# Exploring a minibinder for GrdX

The target is the GrdX protein from Flavonifractor.

Target sequence: MGYTVVTNNVLCRDRFQGEYDVVYNEDWSYLDVLYQVRDLVQKGAILITHPMAGSLKPNQTPFRSVVIGTFTMEDKEPWEDIMLMENSIESCQKFLRGRPLPDYAENIKKDFRTLDLSFIEGAMARAFRCPGITE

Starting binder: SEAEELAEEFEAFFEELFEFADDDDAFELLKIYRRVFKEFFKHYFSDDPPDDDPPDAEELIESLFDTAAHILKFRLDRRR

This is the structural model for those sequences.
């Protein structure tokens, strides 16, 4: 259906491959994921989930997953998503300048991966409950 | 100390959150979140930023409320 998951989280790659397009790179930072999403939105993709949804900040979690659509929505203005990505990138940079991301042990990173998957699944469920032009 | 007082407040908040977990998935996610939150909290008070963005406990509290709302499938739209 024209959904793409952009993520640095292997759990999200594994969960969604075969159902959606997945753009995945394990070496991406949180900020790198936002750059990838921004570039796709600039080329016409629409944001299905908020780029910073789930509220773990970029200086708290190493993982980010975002869902975009490659279809048109009549009541969604393209500039809104472009601005949202620019604001999200700026916010991400501000958090990282304020405090660096801790260098977590692998068991803690596994926990963060589980939370990220849960957040994107919840965001997708909410987006799918209210599909169409008003979302 | 401020860090110790905040840690006690956050632990009390997590105890309340566990009472609202109405399914096994929510309960397990809260357990996972509590673990990562404790690790981040230790770093939060041991690492000072070098310049013009001082630590802000309000941002940490907002993050905790927003994440808790996600895990419990509620929308917390409250201000303090």
């Amino acid at each position: 259906m024209g959904y793409t998951v952009v993520t640095n989280n292997v759990l999200c790659r594994d969960r969604f491959q075969g159902e959606y397009d997945v753009v995945y790179n394990e070496d991406w930072s949180y900020l790198d994921v936002l750059y990838q999403v921004r570039d796709l939105v600039q080329k016409g993709a629409i944001l299905i989930t908020h780029p910073m949804a789930g509220s773990l900040k970029p200086n708290q979690t190493p993982f980010r997953s975002v869902v975009i659509g490659t279809f048109t929505m009549e009541d969604k203005e393209p500039w809104e998503d472009i601005m949202l990505m620019e604001n999200s990138i700026e916010s991400c940079q501000k958090f990282l300048r304020g405090r660096p991301l801790p260098d977590y042990a692998e068991n803690i990173k596994k926990d963060f991966r589980t939370l990220d998957l849960s957040f994107i699944e919840g965001a997708m469920a909410r987006a799918f409950r209210c599909p169409g032009i008003t979302e | 100390s401020e860090a110790e007082e905040l840690a006690e407040e956050f632990e009390a908040f997590f105890e309340e959150l566990f009472e609202f977990a109405d399914d096994d998935d929510a309960f397990e996610l809260l357990k996972i979140y509590r673990r990562v939150f404790k690790e981040f909290f230790k770093h939060y008070f041991s690492d000072d930023p070098p310049d013009d963005d001082p630590p802000d406990a309000e941002e940490l509290i907002e993050s905790l409320f927003d994440t808790a709302a996600h895990i419990l499938k509620f929308r917390l739209d409250r201000r303090r």

All structures and outcomes here are computed predictions, untested by experiment.

## Trial 1

Q: What does Glu39Ala, in the binder's second helix, do to the starting design?

A: The design ranks better and becomes the running best. Alanine keeps the glutamate's packing against target Tyr104 and Ile108, which may prefer a small, uncharged neighbour. Binder Ser63 loses a backbone hydrogen bond to target Ser55, while the binder's loop gains backbone hydrogen bonds from Asp53 and Pro54 to target Arg99.

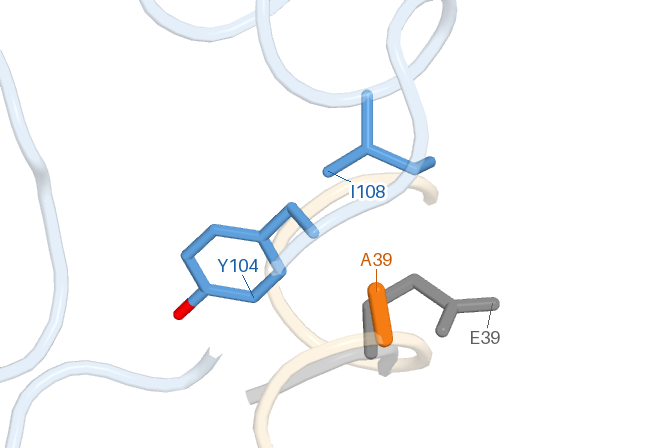
Glu39Ala, with the old side chain gray, the new one orange, and target Tyr104 and Ile108 blue. Here and below, any dashes link polar atoms that lie close in one sampled model; the text follows the consensus of the predictions, so the two can differ.

## Trial 2

Q: How do Ala39Asn and Phe40Val fare together in helix 2?

A: They rank worse. The polar asparagine keeps target Ile108 but loses Tyr104. Valine, shorter than phenylalanine, retains target Gln60 and trades Pro102 for Phe112. The loop's bonds to target Arg99 also go, and either mutation could be responsible.

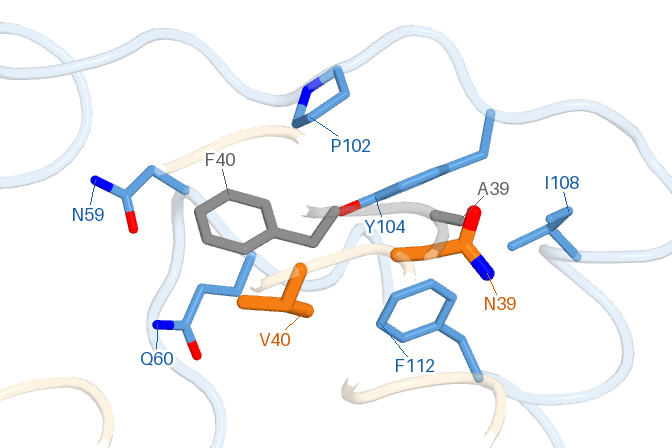
Ala39Asn and Phe40Val among target Gln60, Pro102, Tyr104, Ile108 and Phe112.

## Trial 3

Q: What about Val36Ala in helix 2 with Pro55Ala in the loop?

A: This pair ranks far worse. Ala36 still reaches target Phe112, but no longer Asp111 or Leu115, and position 55 loses its faint contact with target Arg99. The binder shifts and its loop bonds break. Removing a rigid proline may loosen the loop, though this trial cannot separate the mutations.

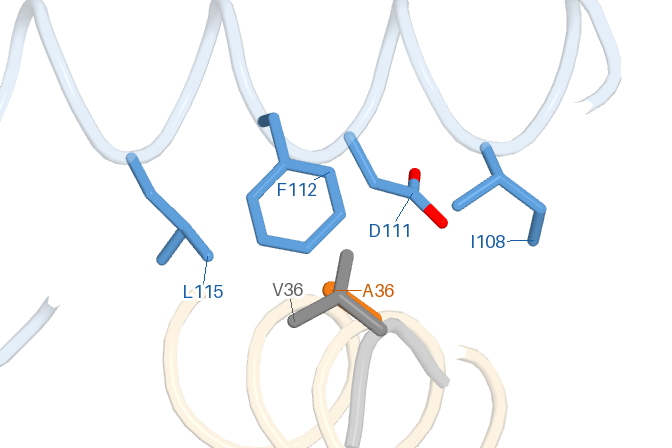
Val36Ala with target Ile108, Asp111, Phe112 and Leu115.

## Trial 4

Q: How does the binder respond to Tyr44Asn in helix 2?

A: It ranks worse. Asparagine rests against target Arg99, as tyrosine does, but the binder moves, losing the loop's bonds to Arg99 and the hydrogen bond from its Ser63 to target Gln60. A broad aromatic ring plausibly supports the arginine better than a short amide.

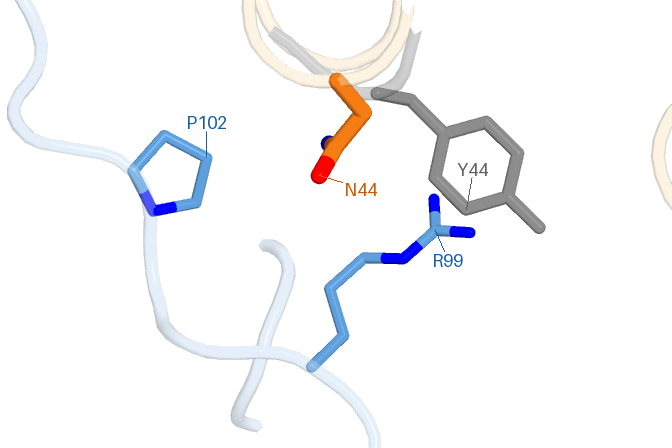
Tyr44Asn beside target Arg99 and Pro102.

## Trial 5

Q: Where do Leu29Phe and His43Tyr, both in helix 2, leave the design?

A: Its ranking is far worse. Phe29 adds target Leu115 and Phe119 to the leucine's contact with Ser118. Tyr43 keeps target Pro102, but both it and binder Ala39 lose target Tyr104. One or both larger rings may seat the helix less well, despite the added packing.

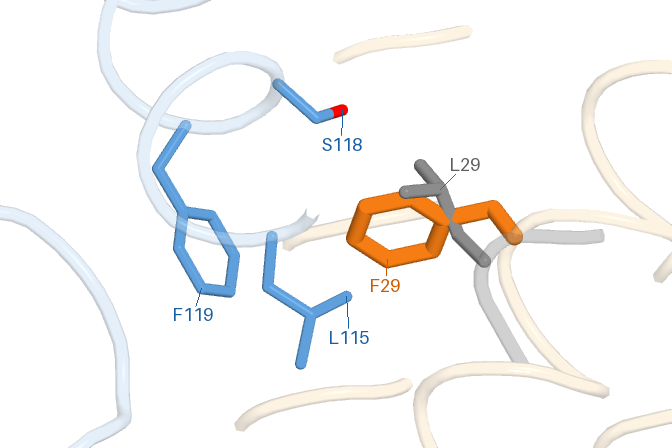
Leu29Phe with target Leu115, Ser118 and Phe119.

## Trial 6

Q: What follows from Asp77His in helix 3?

A: The ranking is about the same, and the mutation is not kept. Neither side chain makes lasting contact with the target, which may be why removing the charge matters little, although binder Pro54 loses its bond to target Arg99.

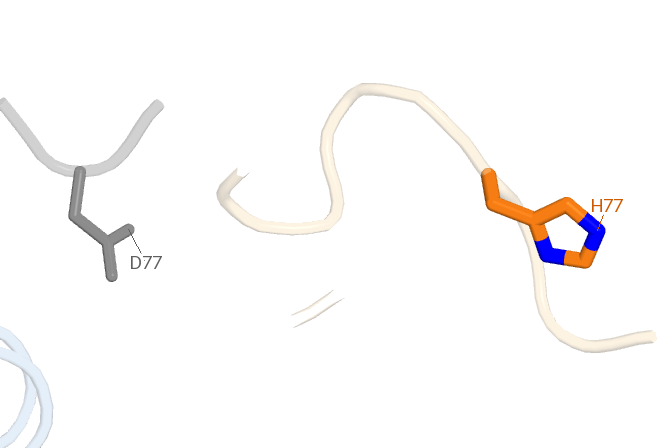
Asp77His, with the old binder laid onto the new pose and no target residue near enough to draw.

## Trial 7

Q: How does Pro55Gln in the loop combine with Arg78Trp in helix 3?

A: The combination ranks worse. Gln55 lacks the proline's light touch on target Arg99, and position 78 has no stable target partner before or after. The binder shifts, gaining a salt bridge from its Glu9 to target Lys57 but losing the loop's bonds to Arg99. Proline may again matter for loop shape, though its effect is not isolated.

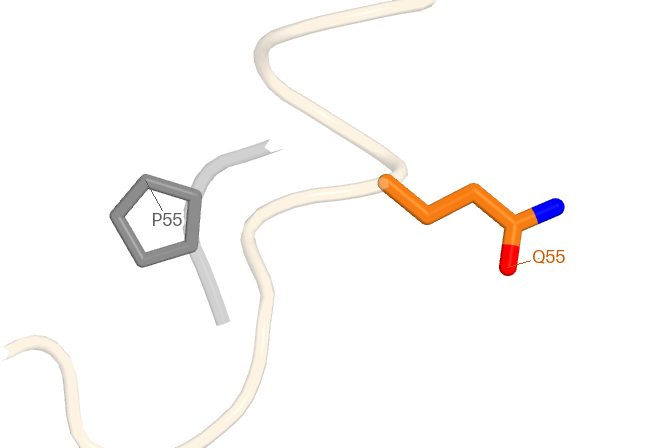
Pro55Gln, with the old binder overlaid on the new pose and no target residue within drawing range.

## Trial 8

Q: What happens with His70Phe and Asp77Ala in helix 3?

A: The design ranks worse. Phe70 keeps the histidine's contact with target Phe119 and adds Gly54, while Ala77 newly grazes target Arg129. Elsewhere, binder Phe40 leaves target Pro102 and the loop's bonds to target Arg99 disappear, losses that may outweigh the local gains.

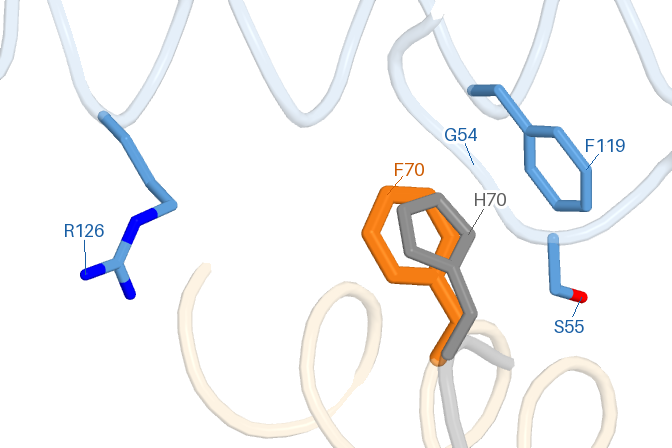
His70Phe with target Gly54, Ser55, Phe119 and Arg126.

## Trial 9

Q: What is the effect of Tyr33Trp and Val36Arg in helix 2?

A: They rank far worse, and the variant cannot be placed reliably on the target. In the running best, both positions lie against target Leu115, and Val36 also meets Asp111 and Phe112. A larger ring and a long, charged side chain may not fit this mostly hydrophobic patch.

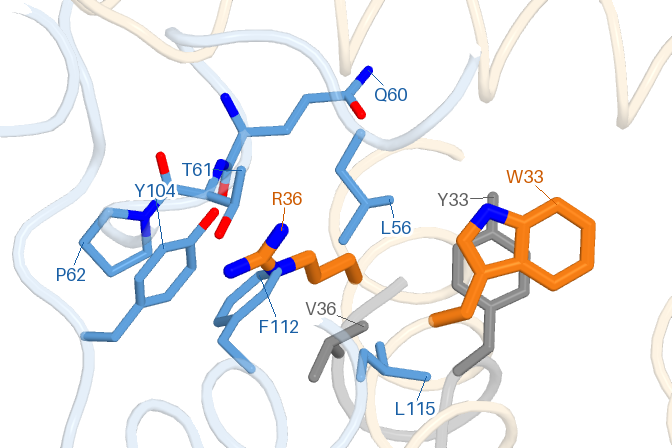
Tyr33Trp and Val36Arg laid onto the earlier pose, near target Leu56, Gln60, Phe112 and Leu115.

## Trial 10

Q: How does Arg35Met, in helix 2, fare alone?

A: It ranks far worse, leaving the binder's placement uncertain. Arginine forms a salt bridge with target Asp111, which neutral methionine cannot replace. Since this is the only mutation, that charge pair is likely an important anchor.

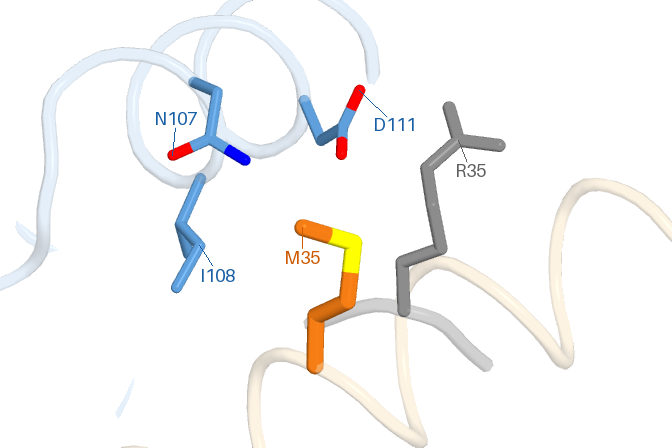
Arg35Met with target Asn107, Ile108 and Asp111.

## Trial 11

Q: What comes of Pro54Lys in the loop with Thr67Ser in helix 3?

A: The result ranks far worse. Lys54 loses the proline's backbone bond to target Arg99. Where threonine only brushes target Ser55, Leu56 and Phe119, Ser67 makes a backbone hydrogen bond to Ser55, and binder Asp77 gains a salt bridge to target Arg129. A more flexible loop could explain the setback, but the serine may contribute.

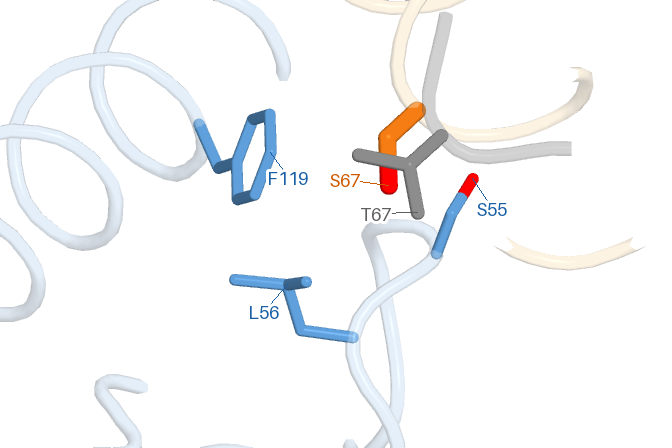
Thr67Ser with target Ser55, Leu56 and Phe119.

## Trial 12

Q: Where does Val36Ile in helix 2 with Thr67Tyr in helix 3 rank?

A: Far worse than the running best. Isoleucine keeps valine's target partners, Asp111, Phe112 and Leu115, while tyrosine loses threonine's marginal contacts. The binder moves, giving up hydrogen bonds to target Arg99 and Gln60. Extra bulk at either position may displace it.

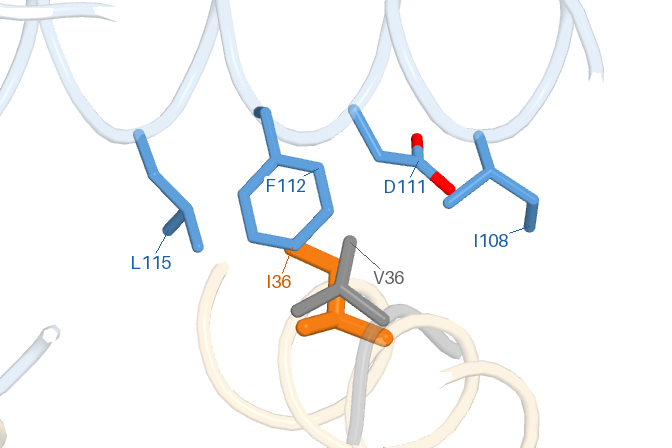
Val36Ile with target Ile108, Asp111, Phe112 and Leu115.

## Trial 13

Q: What does adding a hydroxyl through Phe40Tyr do in helix 2?

A: It makes the design rank worse. The ring still lies against target Gln60 and Pro102, but the binder shifts, its His43 leaves target Tyr104, and the loop's bonds to target Arg99 break. The polar group may be hard to accommodate in the original arrangement.

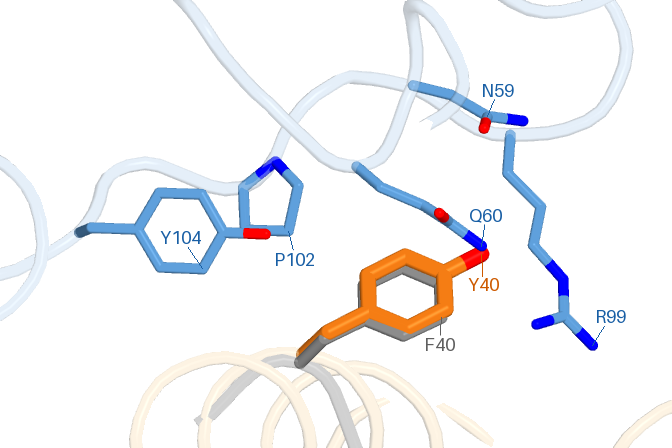
Phe40Tyr with target Asn59, Gln60, Arg99, Pro102 and Tyr104.

## Trial 14

Q: And Ile71Tyr in helix 3?

A: This mutation ranks far worse. Isoleucine sits against target Phe119, whereas tyrosine finds no consistent partner. The binder repositions, bringing its Phe13 to Phe119 and losing the loop's bonds to target Arg99. The site seems to suit a compact aliphatic side chain.

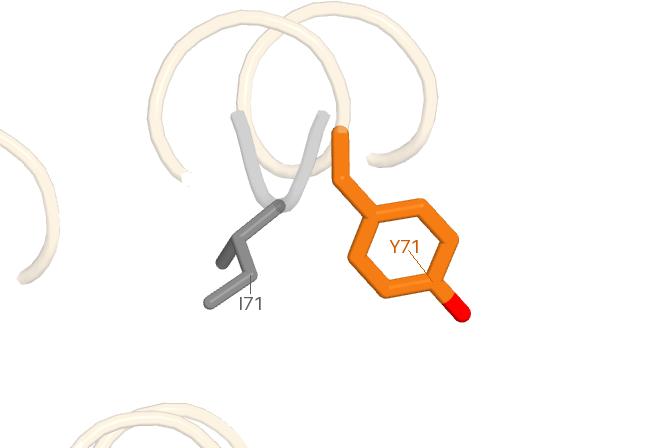
Ile71Tyr, with the old binder laid onto the new pose and no target residue close enough to show.

## Trial 15

Q: How do Val36His and Ala39Met work out in helix 2?

A: They rank far worse, with no dependable arrangement of the complex. Val36 ordinarily meets target Asp111, Phe112 and Leu115, and Ala39 meets Tyr104 and Ile108. Both replacements are larger, so crowding is a reasonable guess.

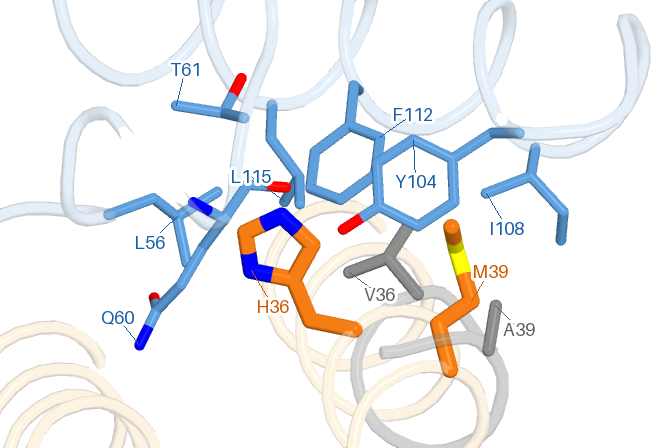
Val36His and Ala39Met laid onto the earlier pose, near target Tyr104, Ile108, Phe112 and Leu115.

## Trial 16

Q: What about Val36Ala in helix 2 with Phe74Met in helix 3?

A: The pair ranks better, and both mutations join the running best. Ala36 again keeps target Phe112 while losing Asp111 and Leu115. Phe74 has no lasting target contact, but flexible Met74 settles against target Ser118, Phe119 and Gly122. Binder Leu29 gains target Leu115, and the loop bonds survive. The contrast with trial 3 suggests that Val36Ala's outcome depends on its companion, though neither mutation is tested alone.

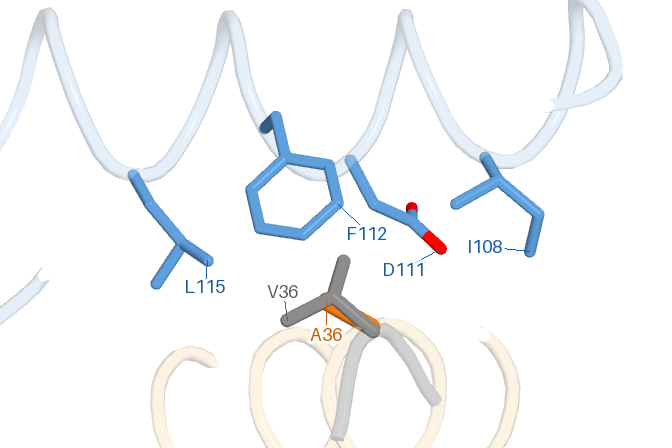
Val36Ala beside target Ile108, Asp111, Phe112 and Leu115.

## Trial 17

Q: What do Ile32Val and Phe40Tyr, both in helix 2, do to this running best?

A: The variant ranks far worse. Val32 keeps isoleucine's target partners, Asp111, Thr114 and Leu115. Tyr40 retains target Gln60 and Pro102 and adds a hydrogen bond to Arg99, yet the binder shifts and its Asp53 loses its own bond to that arginine. This echoes trial 13, although the smaller valine may share the cost.

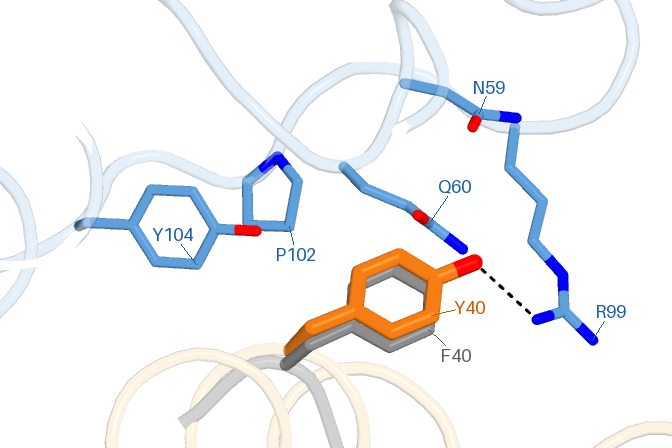
Phe40Tyr among target Asn59, Gln60, Arg99, Pro102 and Tyr104.

## What GrdX wants from a binder

The overall best design comes from trial 16. It carries Val36Ala, Glu39Ala and Phe74Met, ranks better than the start, and has a confidently predicted interface.

Final binder: SEAEELAEEFEAFFEELFEFADDDDAFELLKIYRRAFKAFFKHYFSDDPPDDDPPDAEELIESLFDTAAHILKMRLDRRR

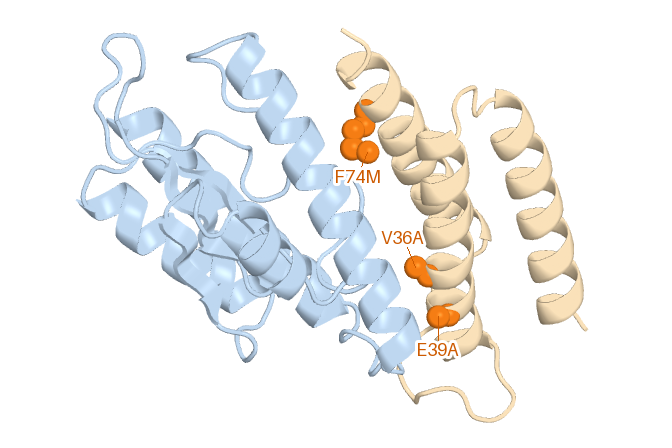
The final complex, with the target pale blue, the binder pale orange, and side chains that differ from the start as orange spheres.

On binder helix 2, the predictions favor a positive Arg35 opposite target Asp111, with Leu29, Ile32 and Tyr33 gathered around target Leu115. They favor small nonpolar residues at binder positions 36 and 39, facing target Phe112, Tyr104 and Ile108. Aromatic rings suit the next stretch, with binder Phe40 against target Gln60 and Pro102, and binder Tyr44 against target Arg99.

The favored binder loop keeps Pro54 and Pro55 and offers backbone hydrogen bonds to target Arg99. On helix 3, His70 and the hydrophobic Ile71 and Met74 surround target Phe119.

The predictions argue against neutral methionine at binder position 35, tyrosine at 40 or 71, and asparagine at 44. Less certainly, because those mutations come in pairs, they discourage enlarging positions 36 and 39 or replacing those loop prolines. New contacts often accompany a worse ranking, so weigh each against what the rest of the interface loses.